The surface that the binder covered on its target, an Imm51 family immunity protein from bacteria, was formed mostly by loops. It comprised two exposed tyrosines, an acidic patch and a stretch near the C-terminus carrying a phenylalanine. The 76-residue minibinder laid its first helix across this surface, with some additional contact from its third. All structures and binding changes described here were computed from modelled interfaces, and none was measured.

Target sequence: MTKEEMNFEESIKPFELRDGSVCLDLVCSDYLHDVFNTRADEYFQGSGYDWNSLAKVFLKEKRPELSEKMTFDSEGDLFCVRSDDENALKAFIIDFKKACDNRTLILDLFSRAVDEFEI

Starting binder sequence: SYREYKFLVFYKMRQYMQMKKEMEGMFEEELEEIFELLDELIERLFNGEIDEEFIELLEELIEKMKELKEKYEAAQ

Each step applied several edits together to the best design so far and was compared with that design. Edited residues always belonged to the binder.

## Step 1: Phe10 and Lys69

The edits were Phe10 to Leu and Lys69 to Glu. Phe10 had rested against the target's Tyr43 and Gln45, and Lys69 against its Phe117. The pair was annotated as strongly affinity-reducing in the prediction and was discarded. No reliable binding pose emerged. Losing an aromatic ring or placing a negative charge near the target's acidic tail could each have contributed.

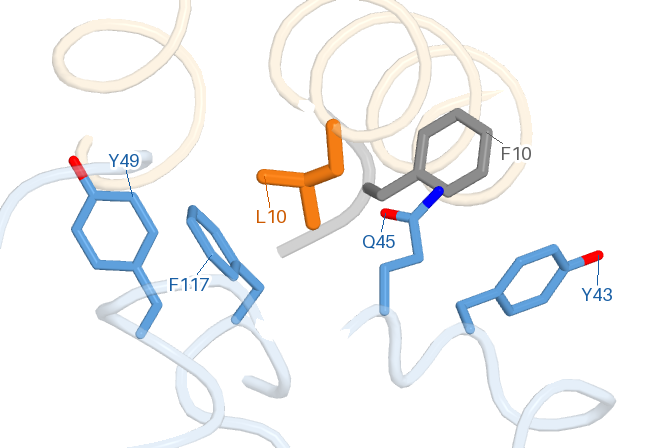
Phe10 to Leu near target Tyr43 and Gln45, with the old side chain gray, the new one orange and target residues blue. These views use one predicted model apiece and draw its polar contacts as dashes; only those that persist from model to model count as bonds in the text.

## Step 2: Met13, Arg14, Met19 and Lys69

This step changed Met13 to Ile, Arg14 to Leu, Met19 to Val and Lys69 to Met. Met13 had touched target Tyr43, while Met19 and Lys69 had touched Phe117. Arg14 had lain along target Glu42, Tyr43 and Phe44, formed salt bridges with Asp50 and Asp115, and hydrogen-bonded to Ser53 and the Tyr43 backbone.

Swapped into the best design so far, these changes severely impaired predicted binding and were dropped. The model could not place the variant with confidence. A leucine side chain can make none of arginine's polar bonds, which made position 14 a plausible cause.

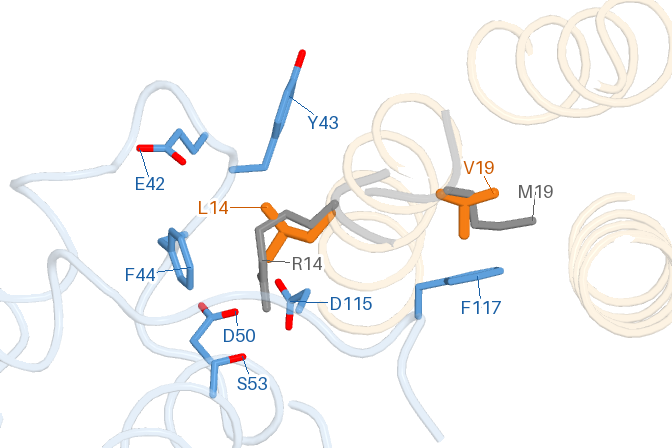
Arg14 to Leu and Met19 to Val, overlaid on the earlier pose near target Asp50, Asp115 and Phe117.

## Step 3: Ser1, Tyr11, Arg14 and Tyr72

The edits were Ser1 to Thr, Tyr11 to Phe, Arg14 to Lys and Tyr72 to Asp. Ser1 had no stable contact, Tyr11 had leaned on target Tyr49, Arg14 had bridged the two aspartates, and Tyr72 had met Phe117. If all four were applied, binding was predicted to fall sharply, so none was kept. The pose was uncertain. Lysine retains the charge but lacks arginine's broad hydrogen-bonding head, and aspartate would poorly replace a ring beside Phe117.

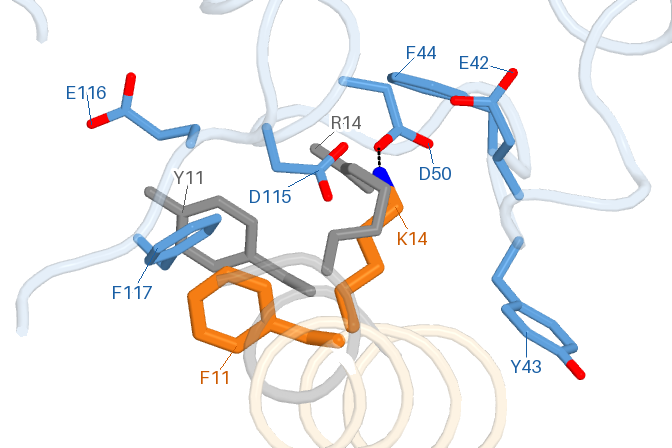
Arg14 to Lys and Tyr11 to Phe, with target Tyr43, Asp50 and Asp115.

## Step 4: Arg14 and Glu22

Here the edits were Arg14 to Asn, in the acidic patch, and Glu22 to His, where the glutamate had lain against target Phe117. The computed annotation was strongly affinity-reducing, and the variant, which had no dependable pose, was set aside. Asparagine, although polar, is neutral and was probably too short to span target Asp50 and Asp115.

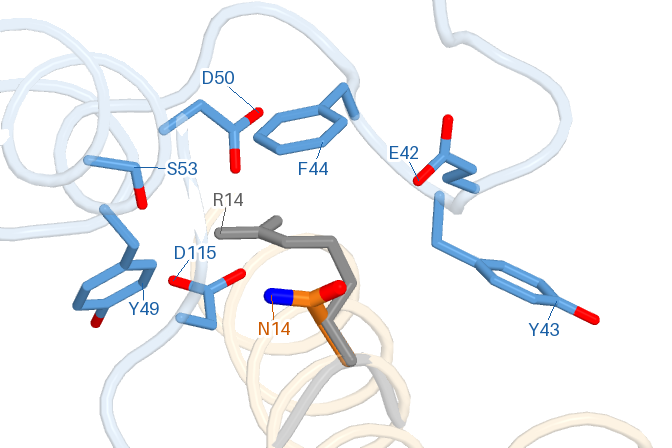
Arg14 to Asn, overlaid on the earlier pose with target Tyr43, Asp50, Ser53 and Asp115.

## Step 5: Lys6, Phe10, Met23 and Lys69

This step changed Lys6 to Val, Phe10 to Val, Met23 to Gln and Lys69 to Tyr. Lys6 had grazed target Gln45 and Met23 had grazed Phe117, whereas Phe10 had sat firmly on Tyr43 and Gln45, and Lys69 on Phe117. Once introduced, the set greatly weakened modelled binding and was rejected. No convincing complex formed. Valine would cover much less of Tyr43 than a ring, though the simultaneous edits prevented any firm attribution.

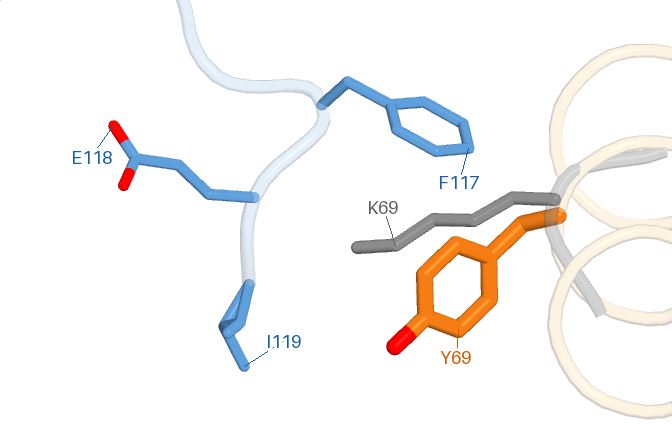
Lys69 to Tyr, overlaid on the earlier pose beside target Phe117, Glu118 and Ile119.

## Step 6: Phe7, Leu8, Gln15 and Glu24

The edits were Phe7 to Gln, Leu8 to Phe, Gln15 to Met and Glu24 to Pro. Phe7 had nestled among target Gln45, Ser47, Tyr49 and Gly76, and Leu8 had touched Tyr49. Gln15 had only brushed Glu116, and Glu24, in a loop, had no lasting partner. With these applied, binding was expected to go down steeply, and they were abandoned. The binder's placement was unresolved, possibly because glutamine could not supply the flat packing face of Phe7.

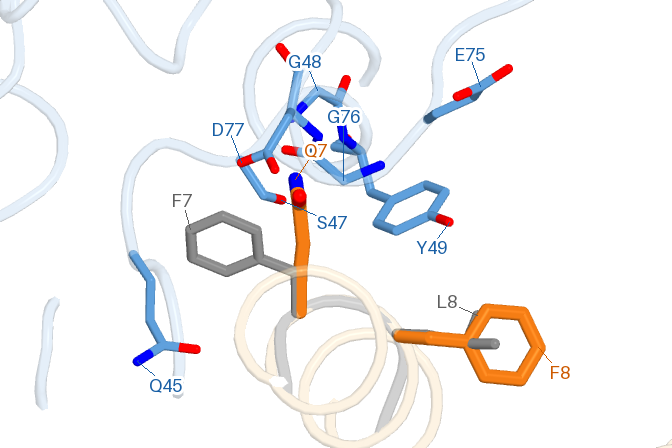
Phe7 to Gln and Leu8 to Phe, overlaid on the earlier pose near target Ser47, Tyr49 and Gly76.

## Step 7: Phe7, Phe10, Met17 and Glu22

This step changed Phe7 to Tyr, Phe10 to Tyr, Met17 to Lys and Glu22 to Leu. The phenylalanines had flanked target Gln45, Met17 had touched Tyr43, and Glu22 had touched Phe117. The set was annotated as affinity-enhancing in the prediction and became the best design so far.

All four positions kept their partners. Elsewhere, binder Arg3 exchanged its packing against target Asp77 for Val27, and Lys69 reached Ile119. The tyrosines preserved both rings, leucine plausibly suited Phe117 better than glutamate had, and the added positive charge may have complemented the acidic target. No single edit could be credited.

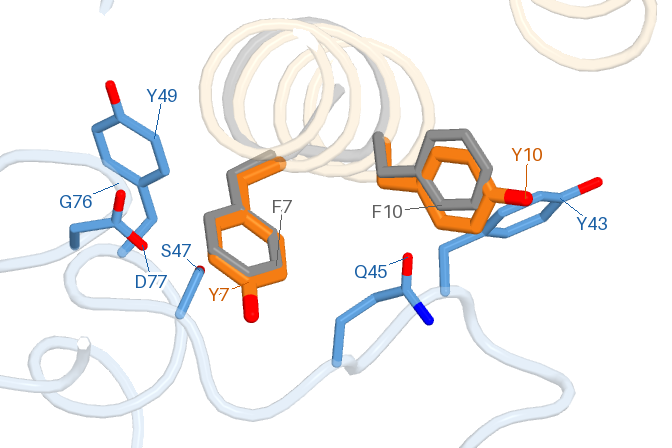
Phe7 to Tyr and Phe10 to Tyr, with target Tyr43, Gln45, Ser47 and Gly76.

## Step 8: Gln18 and Glu73

The edits were Gln18 to Leu and Glu73 to Ile. In the best design so far, Gln18 had only skimmed target Asp115, and Glu73 had made no persistent contact. Swapped in, the pair boosted predicted binding and was carried forward.

Leu18 now lay against target Asp115, Glu116 and Phe117, and Ile73 against Phe117 and Ile119. Binder Lys69 gained packing with Glu118 and a hydrogen bond to its backbone. In exchange, binder Gln15 lost its bond to that backbone, Tyr7 lost target Tyr49, and Met65 lost target Ile119. Fuller nonpolar enclosure of the target's tail probably outweighed these losses.

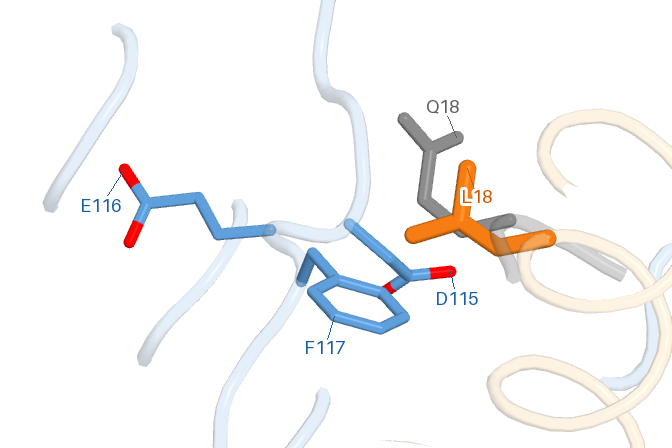
Gln18 to Leu, with target Asp115, Glu116 and Phe117.

## Step 9: Lys69 and Glu70

The edits were Lys69 to Glu and Glu70 to Asp. Lys69 had run along target Phe117, Glu118 and Ile119, bonding to the Glu118 backbone, while Glu70 had made marginal contact with Ile119. If both were applied, modelled binding dropped heavily, so neither was retained. No trustworthy pose remained. Like the methionine and tyrosine tried at position 69, glutamate lacks lysine's charged amine, and it might also have repelled the acidic tail.

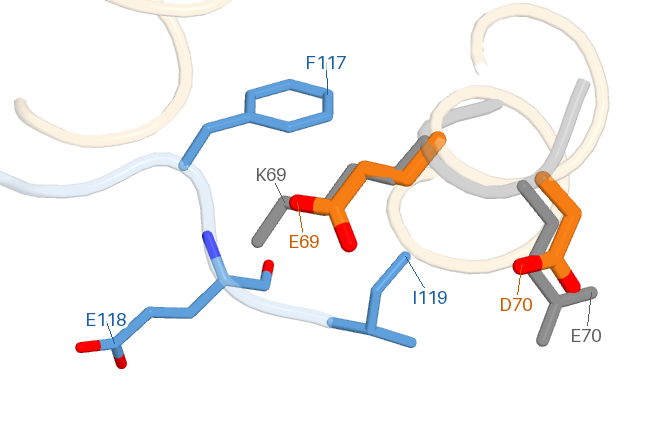
Lys69 to Glu and Glu70 to Asp, overlaid on the earlier pose with target Phe117, Glu118 and Ile119.

## Step 10: Tyr7 and Tyr10

This step changed Tyr7 to Trp and Tyr10 to Glu. Tyr7 had contacted target Gln45, Ser47 and Gly76, and Tyr10 had contacted Tyr43 and Gln45. The predicted annotation was strongly affinity-reducing, and the pair was discarded. The binding mode was left undefined. Tryptophan may have been too bulky for its site, while glutamate replaced a packing ring with a charge.

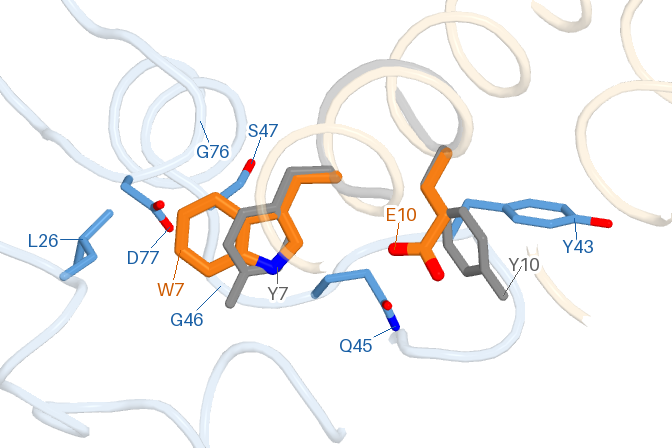
Tyr7 to Trp and Tyr10 to Glu, overlaid on the earlier pose near target Tyr43, Gln45, Ser47 and Gly76.

## Step 11: Glu4 and Glu70

The edits were Glu4 to Arg and Glu70 to His. Glu4 had pressed against target Asp77, close to the like charges of that residue and Glu75, and Glu70 had brushed Ile119. Introduced together, the changes strengthened computed binding, giving a new best design so far.

Arg4 only grazed Asp77, His70 only grazed Ile119, and binder Met23 lost its packing on target Phe117. New contacts therefore did not explain the gain. Relief of repulsion seemed likelier, since two negative charges had been removed near acidic parts of the target.

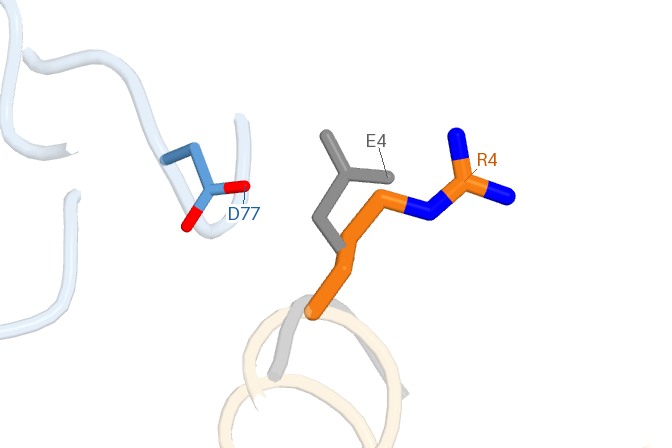
Glu4 to Arg beside target Asp77.

## Step 12: Arg4 and Tyr7

The edits were Arg4 to Tyr, at the fringe of target Asp77, and Tyr7 to Gln, where the ring had met Gln45, Ser47 and Gly76. With both applied, binding was predicted to go down greatly, and they were dropped.

Tyr4 made no stable contact, while binder Arg3 regained its packing on target Asp77. Gln7 kept Ser47 and Gly76 and hydrogen-bonded to Asp77 and the Gly76 backbone, but lost Gln45. The new bonds apparently could not compensate for losing the ring, the nearby positive charge, or both.

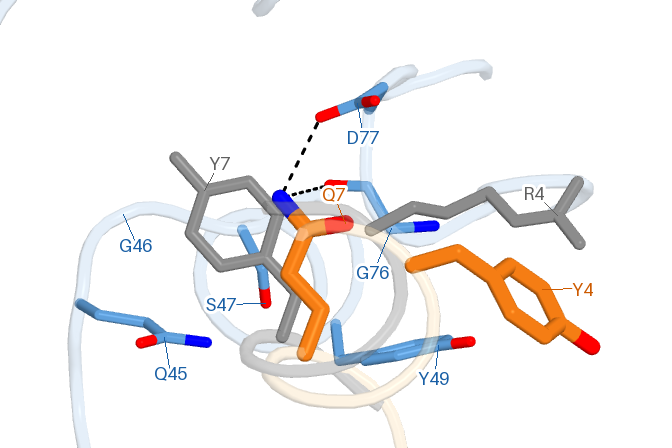
Tyr7 to Gln and Arg4 to Tyr, with target Gln45, Ser47, Gly76 and Asp77.

## Step 13: Tyr7 and Met23

This step changed Tyr7 to Arg and Met23 to Lys. Tyr7 had occupied the site between target Gln45 and Gly76, and Met23 had lain at the edge of Phe117. The pair was annotated as strongly affinity-reducing by the model and was rejected. No secure pose was found. Extra positive charge thus did not help everywhere, and position 7 seemed to favor a six-membered ring.

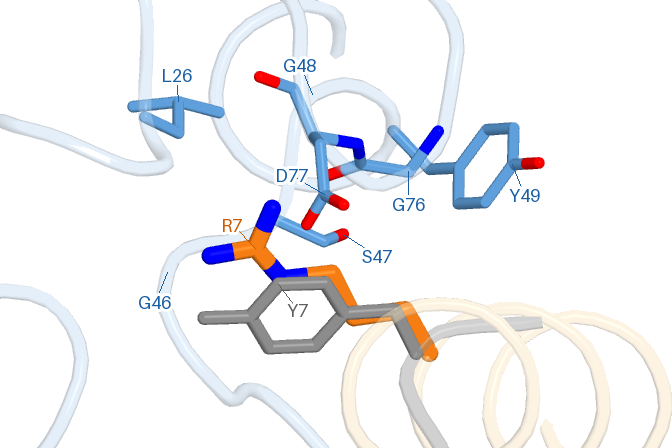
Tyr7 to Arg, overlaid on the earlier pose near target Ser47, Gly76 and Asp77.

## Step 14: Leu8 and Tyr10

The edits were Leu8 to Met and Tyr10 to Met, replacing contacts with target Tyr49 and with Tyr43 and Gln45, respectively. Swapped into the best design so far, they badly impaired predicted binding and were not kept. The complex could not be modelled reliably. Both methionines were nonpolar, so shape probably mattered here, a flexible chain being a poor substitute for a rigid ring.

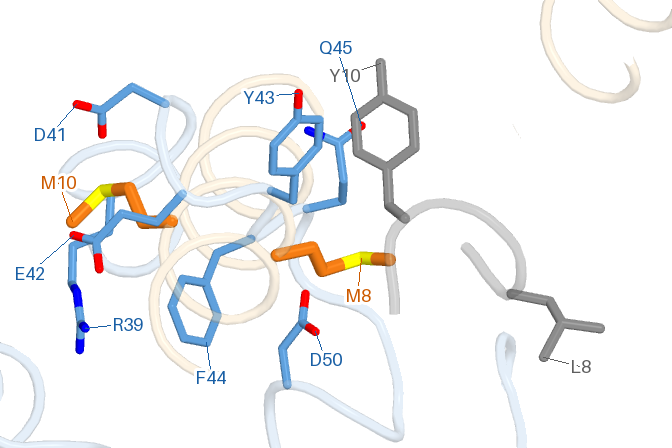
Tyr10 to Met and Leu8 to Met, overlaid on the earlier pose near target Tyr43 and Gln45.

## Step 15: Leu8 and Tyr10

The same positions received Leu8 to Trp, beside target Tyr49, and Tyr10 to Ser, beside Tyr43 and Gln45. If these were applied, binding was expected to fall steeply, and the variant was set aside. Its pose was indeterminate. Serine would leave Tyr43 less covered, and tryptophan may have crowded Tyr49.

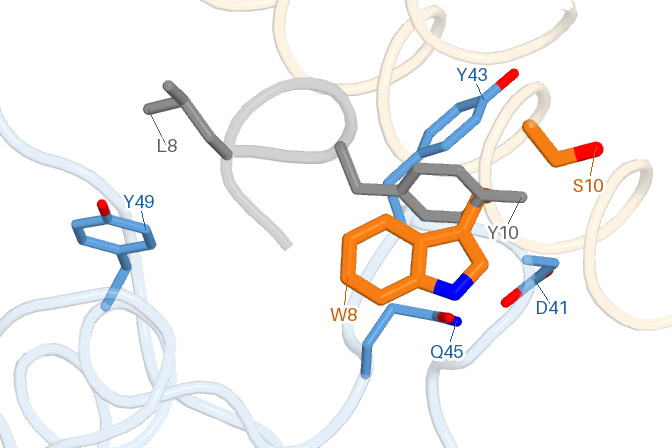
Tyr10 to Ser and Leu8 to Trp, overlaid on the earlier pose with target Tyr43, Gln45 and Tyr49.

## Step 16: Met13 and Arg14

The edits were Met13 to Leu and Arg14 to Met. Both residues had touched target Tyr43, and Arg14 had still bonded to its backbone and paired with Asp50 and Asp115. The computed annotation was strongly affinity-reducing, and the edits were abandoned. No credible pose was obtained. Methionine offers much of arginine's length but not its guanidinium group, which the other replacements at position 14 had also lacked.

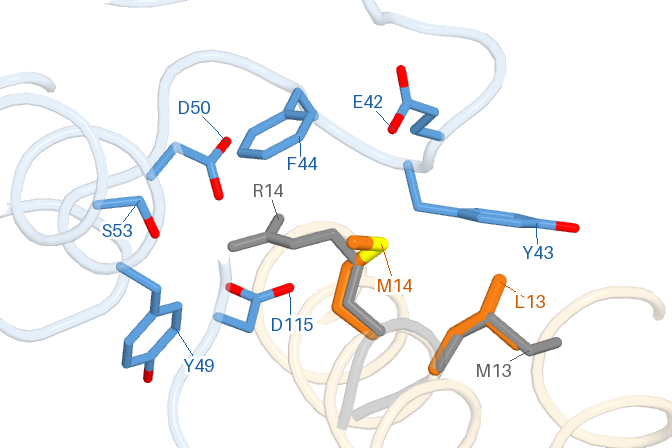
Arg14 to Met and Met13 to Leu, overlaid on the earlier pose with target Tyr43, Asp50 and Asp115.

## Step 17: Tyr10 and Tyr11

This step changed Tyr10 to Phe and Tyr11 to Glu. Tyr10 had rested on target Tyr43 and Gln45, and Tyr11 on Tyr49. Swapped in, the pair greatly weakened modelled binding, left no clear pose and was discarded. Since Phe10 had been compatible with the starting interface, suspicion fell mainly on Glu11, which removed a ring and added negative charge.

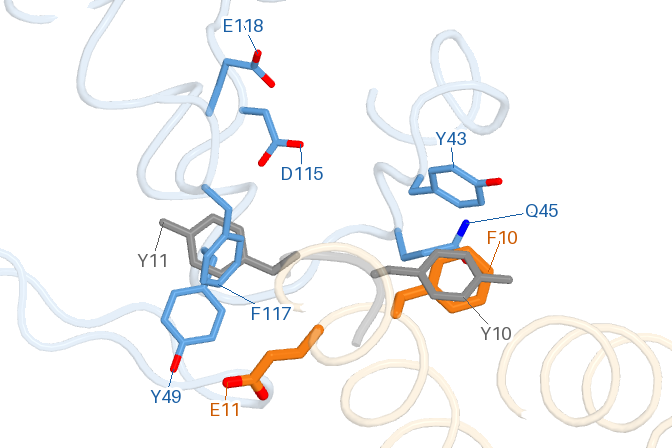
Tyr11 to Glu and Tyr10 to Phe, with target Tyr43, Gln45 and Tyr49.

## The resulting design and the target's preferences

The best design overall came from step 11 and combined Glu4 to Arg, Phe7 to Tyr, Phe10 to Tyr, Met17 to Lys, Gln18 to Leu, Glu22 to Leu, Glu70 to His and Glu73 to Ile. It was predicted to bind far better than the starting design, through a confidently modelled interface.

Final binder sequence: SYRRYKYLVYYKMRQYKLMKKLMEGMFEEELEEIFELLDELIERLFNGEIDEEFIELLEELIEKMKELKHKYIAAQ

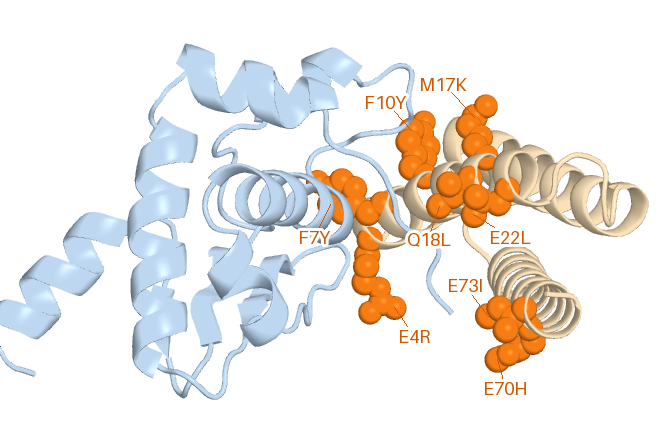
The final complex, with the target pale blue, the binder pale orange and side chains that differ from the start as orange spheres.

Because edits always came in groups, preferences at single positions remained inferences. The predictions favored arginine at binder position 14, bridging target Asp50 and Asp115, and tyrosine or phenylalanine at positions 7 and 10, on either side of target Gln45. They favored keeping binder Leu8 and Tyr11 against target Tyr49, and Met13 against Tyr43. Around target Phe117 and Ile119, they favored a nonpolar cluster of binder Leu18, Met19, Leu22, Tyr72 and Ile73, with Lys69 holding the target's Glu118 backbone.

The changes to avoid, on these predictions, were replacing Arg14 or Lys69, putting a non-aromatic side chain at position 7 or 10, enlarging position 7 or 8 to tryptophan, and placing acidic residues at positions 4, 10, 11, 69 or 72, facing this already acidic surface.